# A helical minibinder against an Archaeoglobales DUF7768 protein

The surface this binder covers on the DUF7768 domain-containing protein from Archaeoglobales is mostly helical, with some strand alongside. Aromatic and aliphatic side chains make up much of it, interspersed with lysines, arginines and glutamates.

Target sequence: MRIVFVCSPFQGKAENIEKAKEYCRFVLEKGCIPLAPHIYFSQFMDDNNPEERRKALEMNKRLMEFCDELWIFGEEITEGMKEEIEHFRKIMGESRIRKIV

Starting binder, 63 residues: GKTNEEIFVEAFDRNRREQAAALSEILRENPEEFDAEYLTREFRKDFARLEKAFIAIFRDVNA

A model of the two together, with the target as the first chain:
């Protein structure tokens, strides 16, 4: 199965975690495996702590190497999402990035 | 108290079980679109590989 990095808003908000779970179901419905790191990190990470945010970004960048595609969800593109999209574009290429409406 | 690694592993396992349950429902609802046995096997294999990678990365970054 293809592995899809789920790129969606987080900003420390619980509603964004629930949305990310819905996006993961959408990815499963397409026959792919979703990877949504902020679902896991929200259990112990403070997004307002710069050191913890830096570690989370580093982990995300390394996890992207295991993904075949990056799918962008939601109408808002946050600063964190822009950073994820740019890194994925750099390592995997624009053709592997998809915007989901 | 639990360590951040233990909290992460528990969260990952819970989400794996939730995604596996969602996949089972999708396969049941769409039997003509998917080979259920094949996709279930591939899901388990790929998710196990992701778990190993994720734990290794977590330990390396948080060492």
């Amino acid at each position: 199965m293809r592995i899809v990095f789920v790129c969606s808003p987080f900003q420390g908000k619980a509603e964004n975690i629930e949305k990310a779970k819905e996006y993961c179901r959408f990815v499963l419905e397409k026959g792919c495996i979703p990877l949504a790191p902020h679902i896991y990190f929200s259990q112990f990470m403070d997004d307002n702590n710069p050191e913890e945010r830096r570690k989370a970004l580093e982990m995300n960048k390394r996890l992207m190497e295991f993904c075949d595609e990056l799918w962008i969800f939601g109408e808002e593109i946050t600063e964190g999402m822009k950073e994820e999209i740019e890194h994925f574009r750099k390592i995997m290429g624009e053709s592997r990035i998809r915007k989901i409406v | 108290g639990k360590t951040n690694e233990e909290i992460f592993v528990e969260a990952f396992d819970r989400n794996r079980r939730e995604q596996a349950a969602a996949l089972s429902e999708i396969l049941r609802e769409n039997p003509e679109e998917f080979d259920a046995e094949y996709l279930t096997r591939e899901f388990r294999k790929d998710f196990a590989r992701l778990e190993k990678a994720f734990i290794a990365i977590f330990r390396d970054v948080n060492a």

The binder's first helix runs from target F44, Q43 and Y40 toward R25 and L28. Its second passes from target M1 and I33 over F41 and L63 to M59 and R62. The structures and binding effects are computed rather than measured, and could be mistaken. Each mutant is built on the running best and compared with it.

## 1. E18Y+F47R

For the E18Y+F47R variant, predicted binding deteriorates. Binder position 18, in helix 1, only grazes target K21 with either side chain, and position 47, in helix 2, stays marginal near target I33 and Y40. Elsewhere, binder I26 loses target R25, and binder D46 loses its hydrogen bond to the target M1 backbone. Neither mutation can be blamed alone, and the starting design stays.

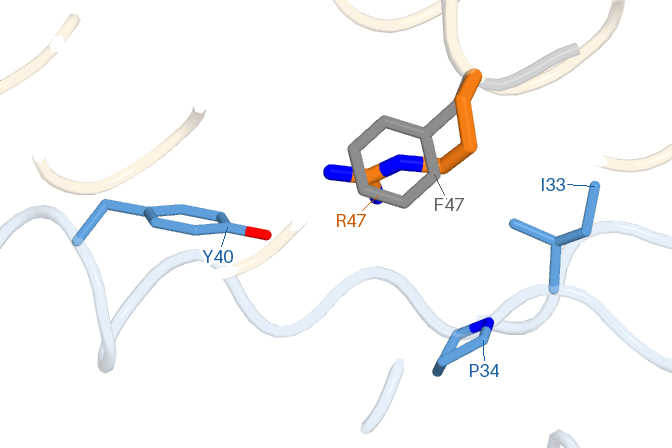
F47R, with the old side chain in gray, the new one in orange, and target I33, P34 and Y40 in blue. Each close-up shows one of several predicted models, with close polar atoms joined by dashes; the description keeps to bonds found in a majority of the models.

## 2. F58Y

Once F58Y is in the sequence, predicted affinity is about the same. The phenylalanine in helix 2 lies against target F44 and M59, whereas tyrosine keeps only M59. The added hydroxyl seems tolerated without offering anything, so F58 stays.

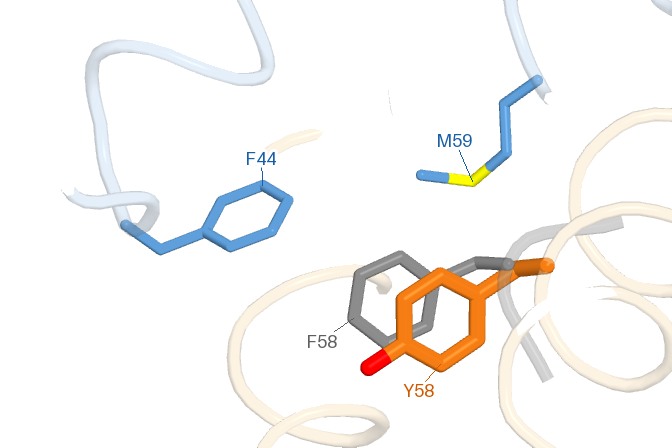
F58Y beside target F44 and M59.

## 3. A22M

Bottom line on A22M: modelled binding is essentially unaffected. Alanine in helix 1 hardly reaches target R25 and L28, and methionine settles against both. The cost of ordering a flexible side chain may cancel the extra packing. The mutation is not kept.

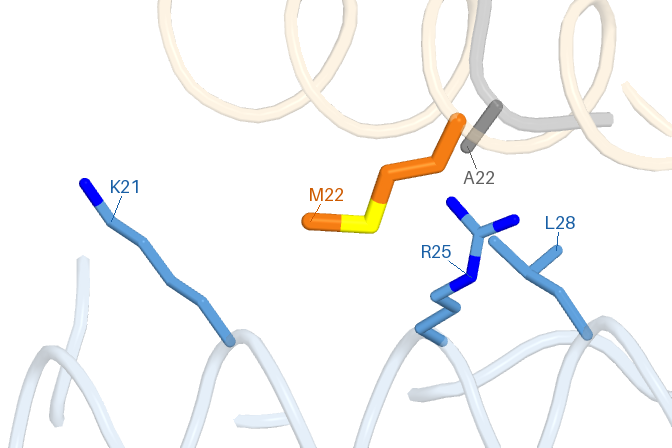
A22M with target K21, R25 and L28.

## 4. V61W

For the V61W variant, binding is expected to weaken. Valine, near the end of helix 2, nestles among target K55, E58 and M59. Tryptophan loses E58, and the hydrogen bond from binder D46 to target M1 also goes. The indole may be too bulky here, and valine stays.

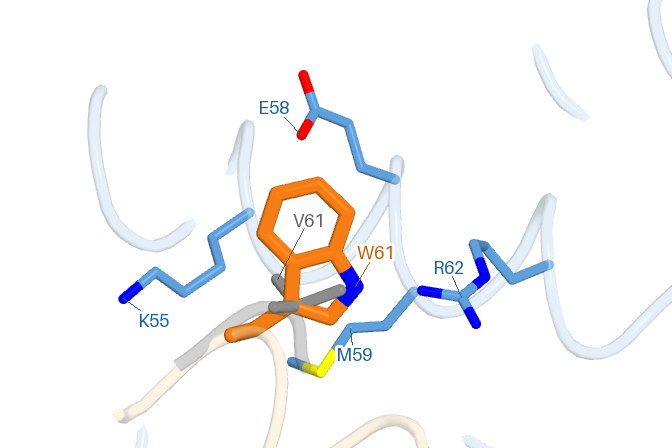
V61W among target K55, E58, M59 and R62.

## 5. F47K+F54L

Once F47K+F54L is in the sequence, predicted affinity is much higher, and this becomes the running best. In helix 2, F47 only brushed target I33 and Y40, and lysine makes no lasting contact. At binder position 54, leucine keeps target Y40, F41 and L63 but gives up L35 and P37.

A few other contacts go, while helix 1 makes new ones: binder A11 with target Y40, binder N15 with target I39, and a hydrogen bond from binder R16 to the target P34 backbone. Perhaps shedding aromatic bulk lets the helices seat better, but the two mutations' contributions cannot be separated.

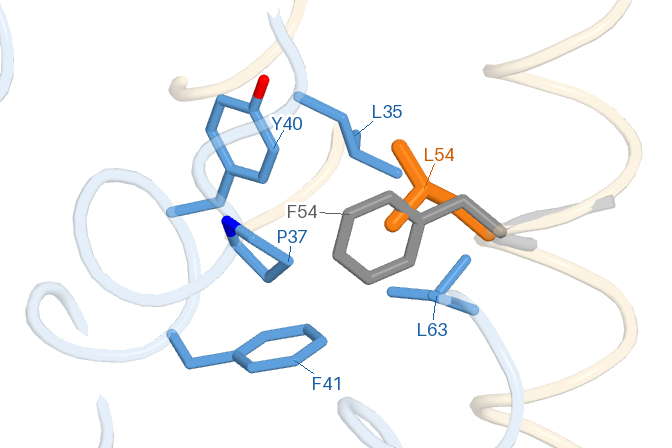
F54L with target L35, P37, Y40, F41 and L63.

## 6. Q19L

Bottom line on Q19L: much poorer predicted binding. Glutamine in helix 1 rests on target L28, and leucine adds target C24 and P34. That looks like better packing, so the contacts do not explain the result. The polar amide may suit this spot in a way a hydrocarbon cannot. Q19 stays.

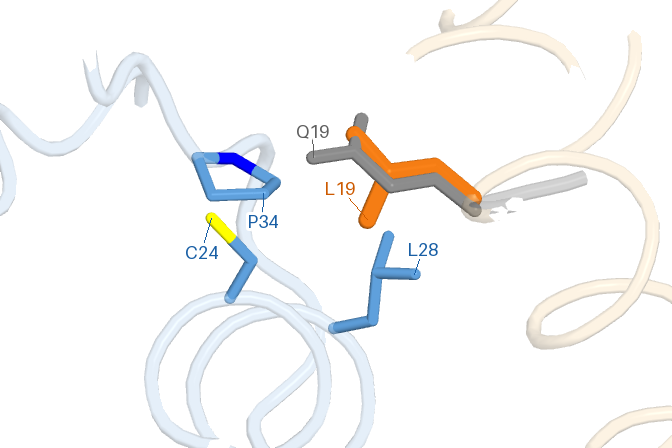
Q19L against target C24, L28 and P34.

## 7. F12W+I26R

For the F12W+I26R variant, computed binding deteriorates sharply. In the running best, binder F12 meets target Y40, and binder I26 lies across target R25, L28 and E29. The mutant cannot be placed reliably, so its contacts are unknown. A larger ring might crowd Y40, or arginine might be repelled by R25. Both helix 1 mutations are dropped.

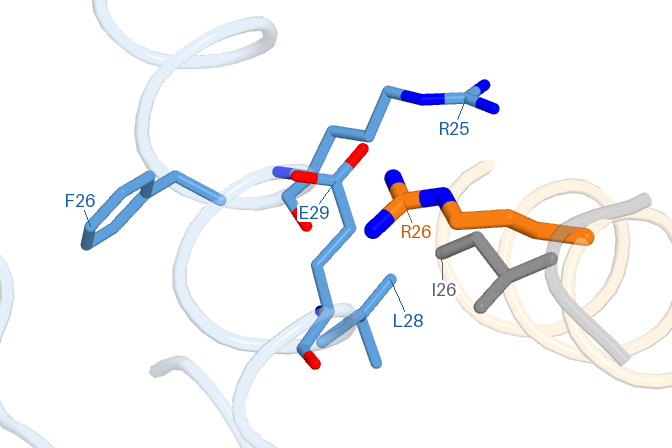
I26R laid onto the earlier design's pose, with target R25, F26, L28 and E29.

## 8. E18Q

With E18Q in the sequence, affinity is predicted to be lower. In the current running best, binder E18 forms a salt bridge with target K21. Glutamine has nearly the same shape but no charge, and only skims the lysine. The lost ion pair is the likely cost, despite a new hydrogen bond from binder R14 to target Q43. Glutamate stays.

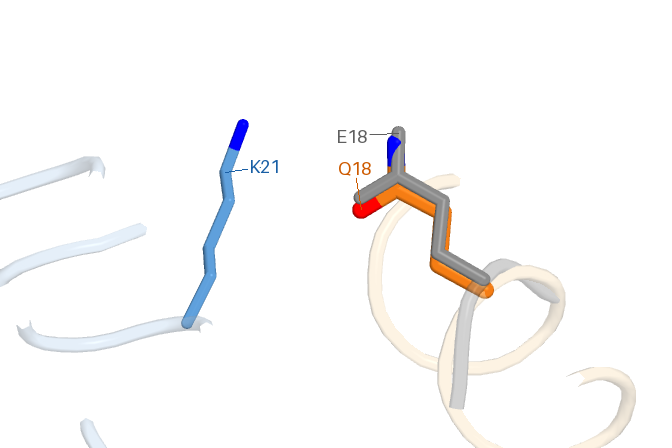
E18Q next to target K21.

## 9. E18A

Bottom line on E18A: far poorer modelled binding, with no dependable placement of the binder. Alanine removes both the charge that paired with target K21 and the length needed to reach it, which may be why it fares worse than glutamine. The running best is unchanged.

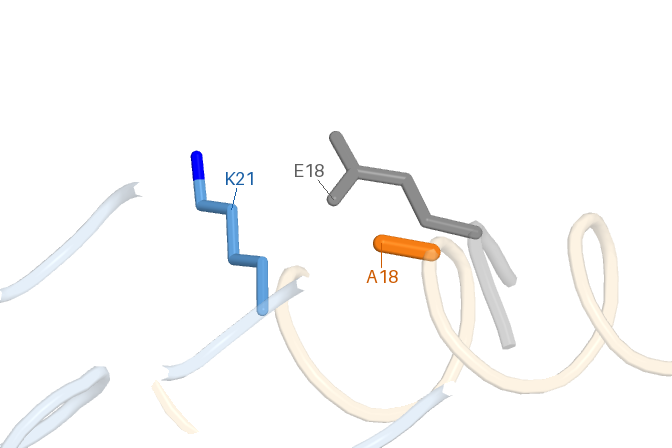
E18A with target K21.

## 10. R16T+E18R

For the R16T+E18R variant, predicted binding declines. Threonine loses the hydrogen bond that binder R16 made to the target P34 backbone. Binder R18 lies against target K21, bringing two positive charges together. That packing, and new hydrogen bonds from binder R14 and K47 to target Q43 and P34 respectively, may soften the loss relative to E18A. Neither mutation is isolated here, and neither is kept.

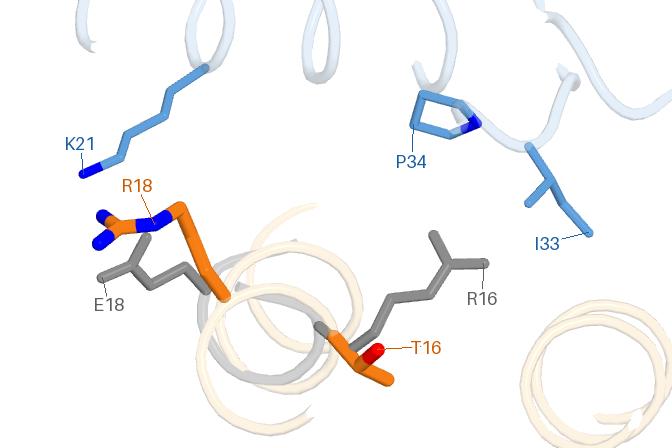
R16T+E18R with target K21, I33 and P34.

## 11. V61Y

Once V61Y is in place, computed affinity is much lower. Tyrosine retains target E58 and M59, adds R62, and trades valine's packing on K55 for a backbone hydrogen bond. Meanwhile binder F58 loses target M59, suggesting that the ring is accommodated at its neighbour's expense. Valine remains.

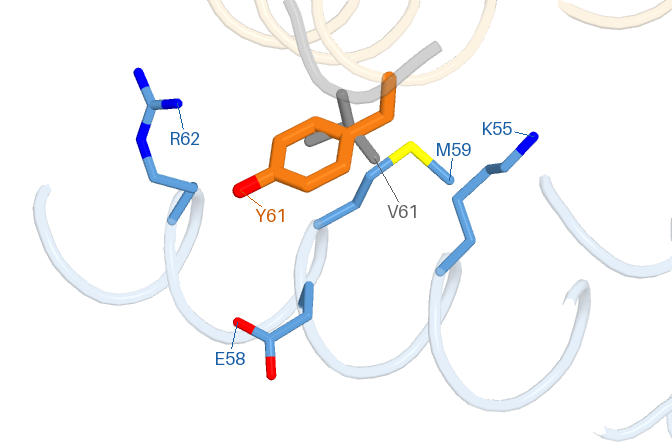
V61Y among target K55, E58, M59 and R62.

## 12. N15Y

Bottom line on N15Y: binding is expected to be much poorer. Asparagine in helix 1 sits against target I39 and Y40, and tyrosine keeps both while reaching C24. However, binder Q19 leaves target L28 and binder L54 leaves target Y40. The ring may act as a wedge in the interface, and N15 is retained.

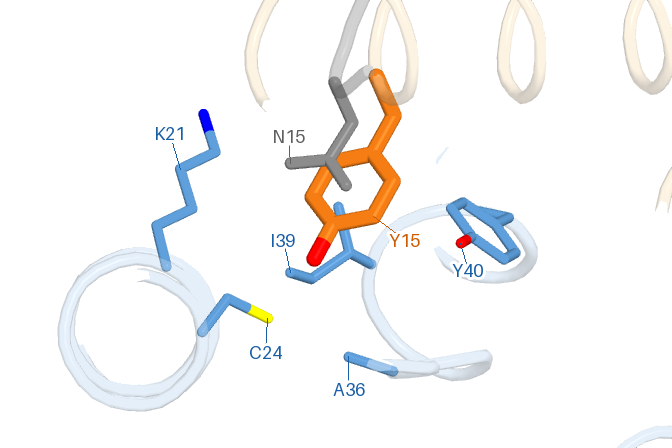
N15Y with target K21, C24, A36, I39 and Y40.

## 13. Q19Y

For the Q19Y variant, predicted binding falls steeply. Glutamine touched target L28, but the mutant has no trustworthy bound arrangement to compare. Taken with Q19L, this suggests that the site prefers a slender polar side chain to a branched hydrophobe or a ring. Glutamine stays.

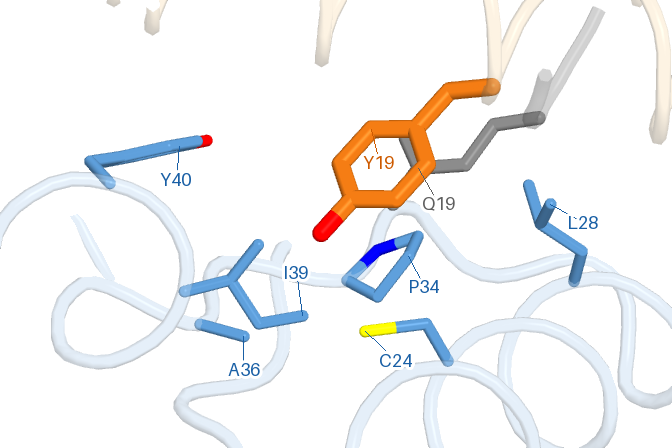
Q19Y with target C24, L28, P34, A36, I39 and Y40.

## 14. F8M

Once F8M is in the sequence, modelled affinity is higher, making this the running best. Phenylalanine, early in helix 1, leaned on target F44, while methionine reaches both F41 and F44. Its flexible chain plausibly fits these rings better. In helix 2, binder Y38 now touches target M1 and hydrogen-bonds to its backbone, and binder L50 gains target F66, although binder L54 loses target Y40.

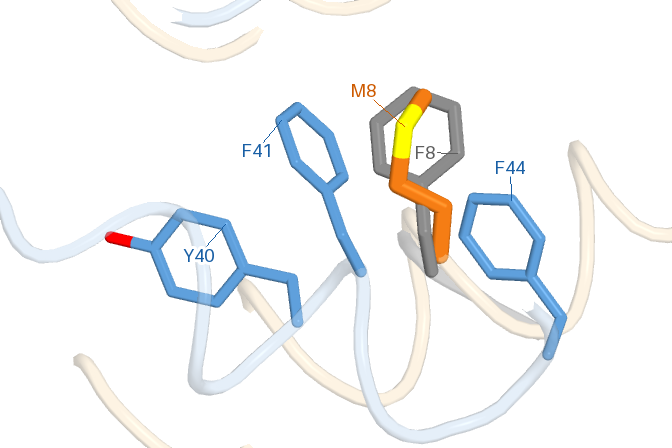
F8M beside target Y40, F41 and F44.

## 15. D60K

Bottom line on D60K: far poorer predicted binding. Aspartate, late in helix 2, forms a salt bridge with target R62, and lysine puts a positive charge beside that same arginine. Replacing attraction with repulsion is the likeliest explanation. D60 stays.

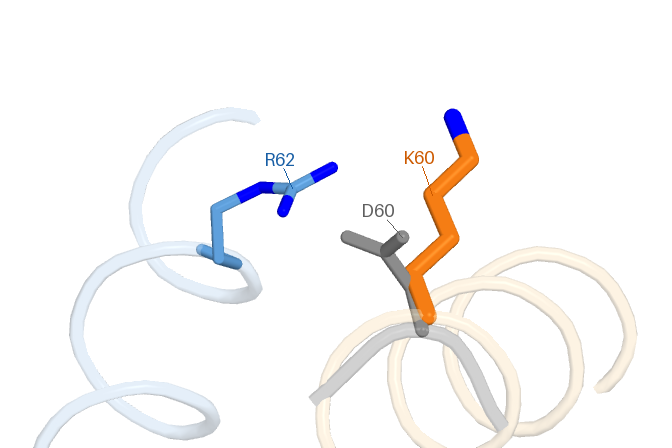
D60K next to target R62.

## 16. V61L

For the V61L variant, computed binding weakens. Leucine holds target E58 and M59 but loses valine's contact with K55. Like tryptophan and tyrosine, it is larger than valine and lacks its beta branch, so compact shape appears to matter more than added hydrophobic surface. It is not kept.

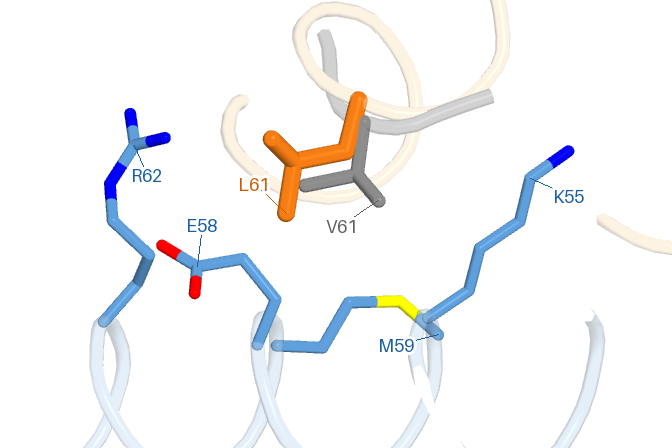
V61L among target K55, E58, M59 and R62.

## 17. D46S

With D46S in the sequence, predicted affinity rises, and the mutant becomes the running best. Aspartate in helix 2 lay against target I3 and I33, and serine touches only I33. A carboxylate is costly to desolvate beside isoleucines, so a small neutral residue may sit more comfortably. Binder L54 regains target Y40, while binder R16 loses its hydrogen bond to target P34 and binder L50 leaves target F66.

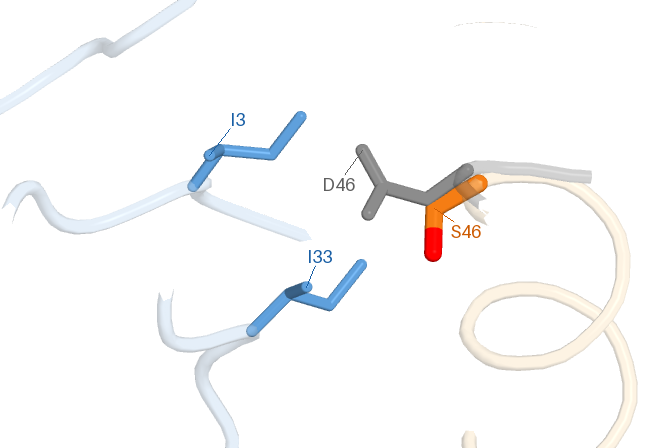
D46S with target I3 and I33.

## 18. N4A

Bottom line on N4A: no appreciable change in predicted binding. Asparagine and alanine both contact target F44 from the start of helix 1, so the amide seems dispensable. The mutation is not carried forward.

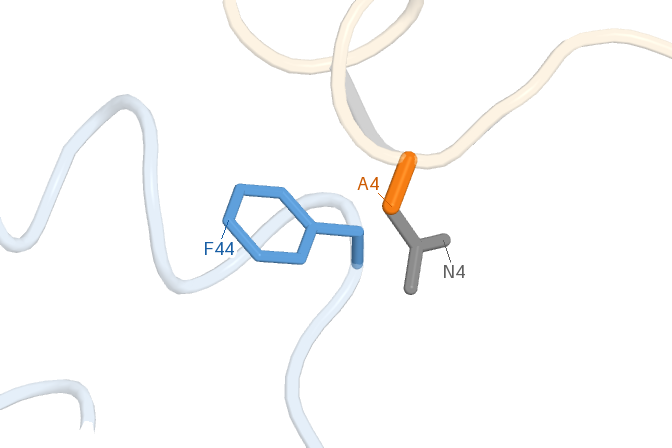
N4A beside target F44.

## The final design and what the target favors

The best design overall is F8M+D46S+F47K+F54L, predicted to bind far better than the start, with a confidently modelled interface.

Final sequence: GKTNEEIMVEAFDRNRREQAAALSEILRENPEEFDAEYLTREFRKSKARLEKALIAIFRDVNA

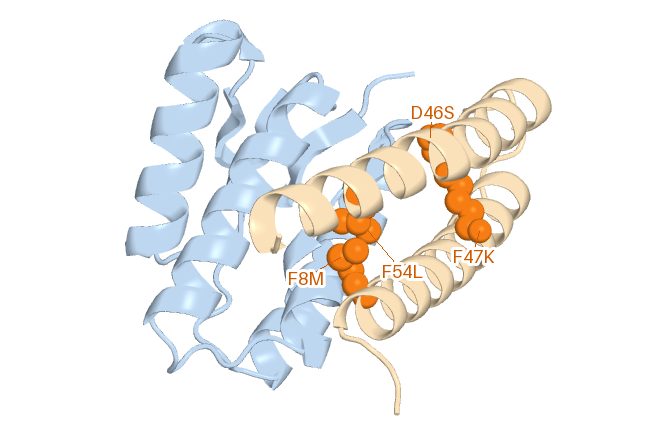
The whole final complex, with the target in pale blue, the binder in pale orange, and side chains that differ from the start as orange spheres.

The predictions favor a hydrophobic core over target Y40, F41, F44, M59 and L63, supplied by binder I7, M8, A11, F12, L54, I57 and F58. Flexible methionine is preferred to phenylalanine at binder position 8, whereas leucine at 54 and lysine at 47 are supported only as a pair. Binder I26 and F43 cover target L28.

Around that core, the models favor acids facing the target's basic residues: binder E18 for target K21 and binder D60 for target R62. Binder E25 pairs similarly with target R25, though it is untested. Beside hydrophobic target I33, neutral serine at binder position 46 does better than aspartate. Binder positions 4, 22 and 58 are indifferent to the substitutions tried.

Finally, the predictions favor modest side chains at three binder positions: asparagine at 15, glutamine at 19 and valine at 61. They argue against aromatic rings at any of these, against leucine at 19 or 61, and against removing the negative charge at 18 or reversing it at 60.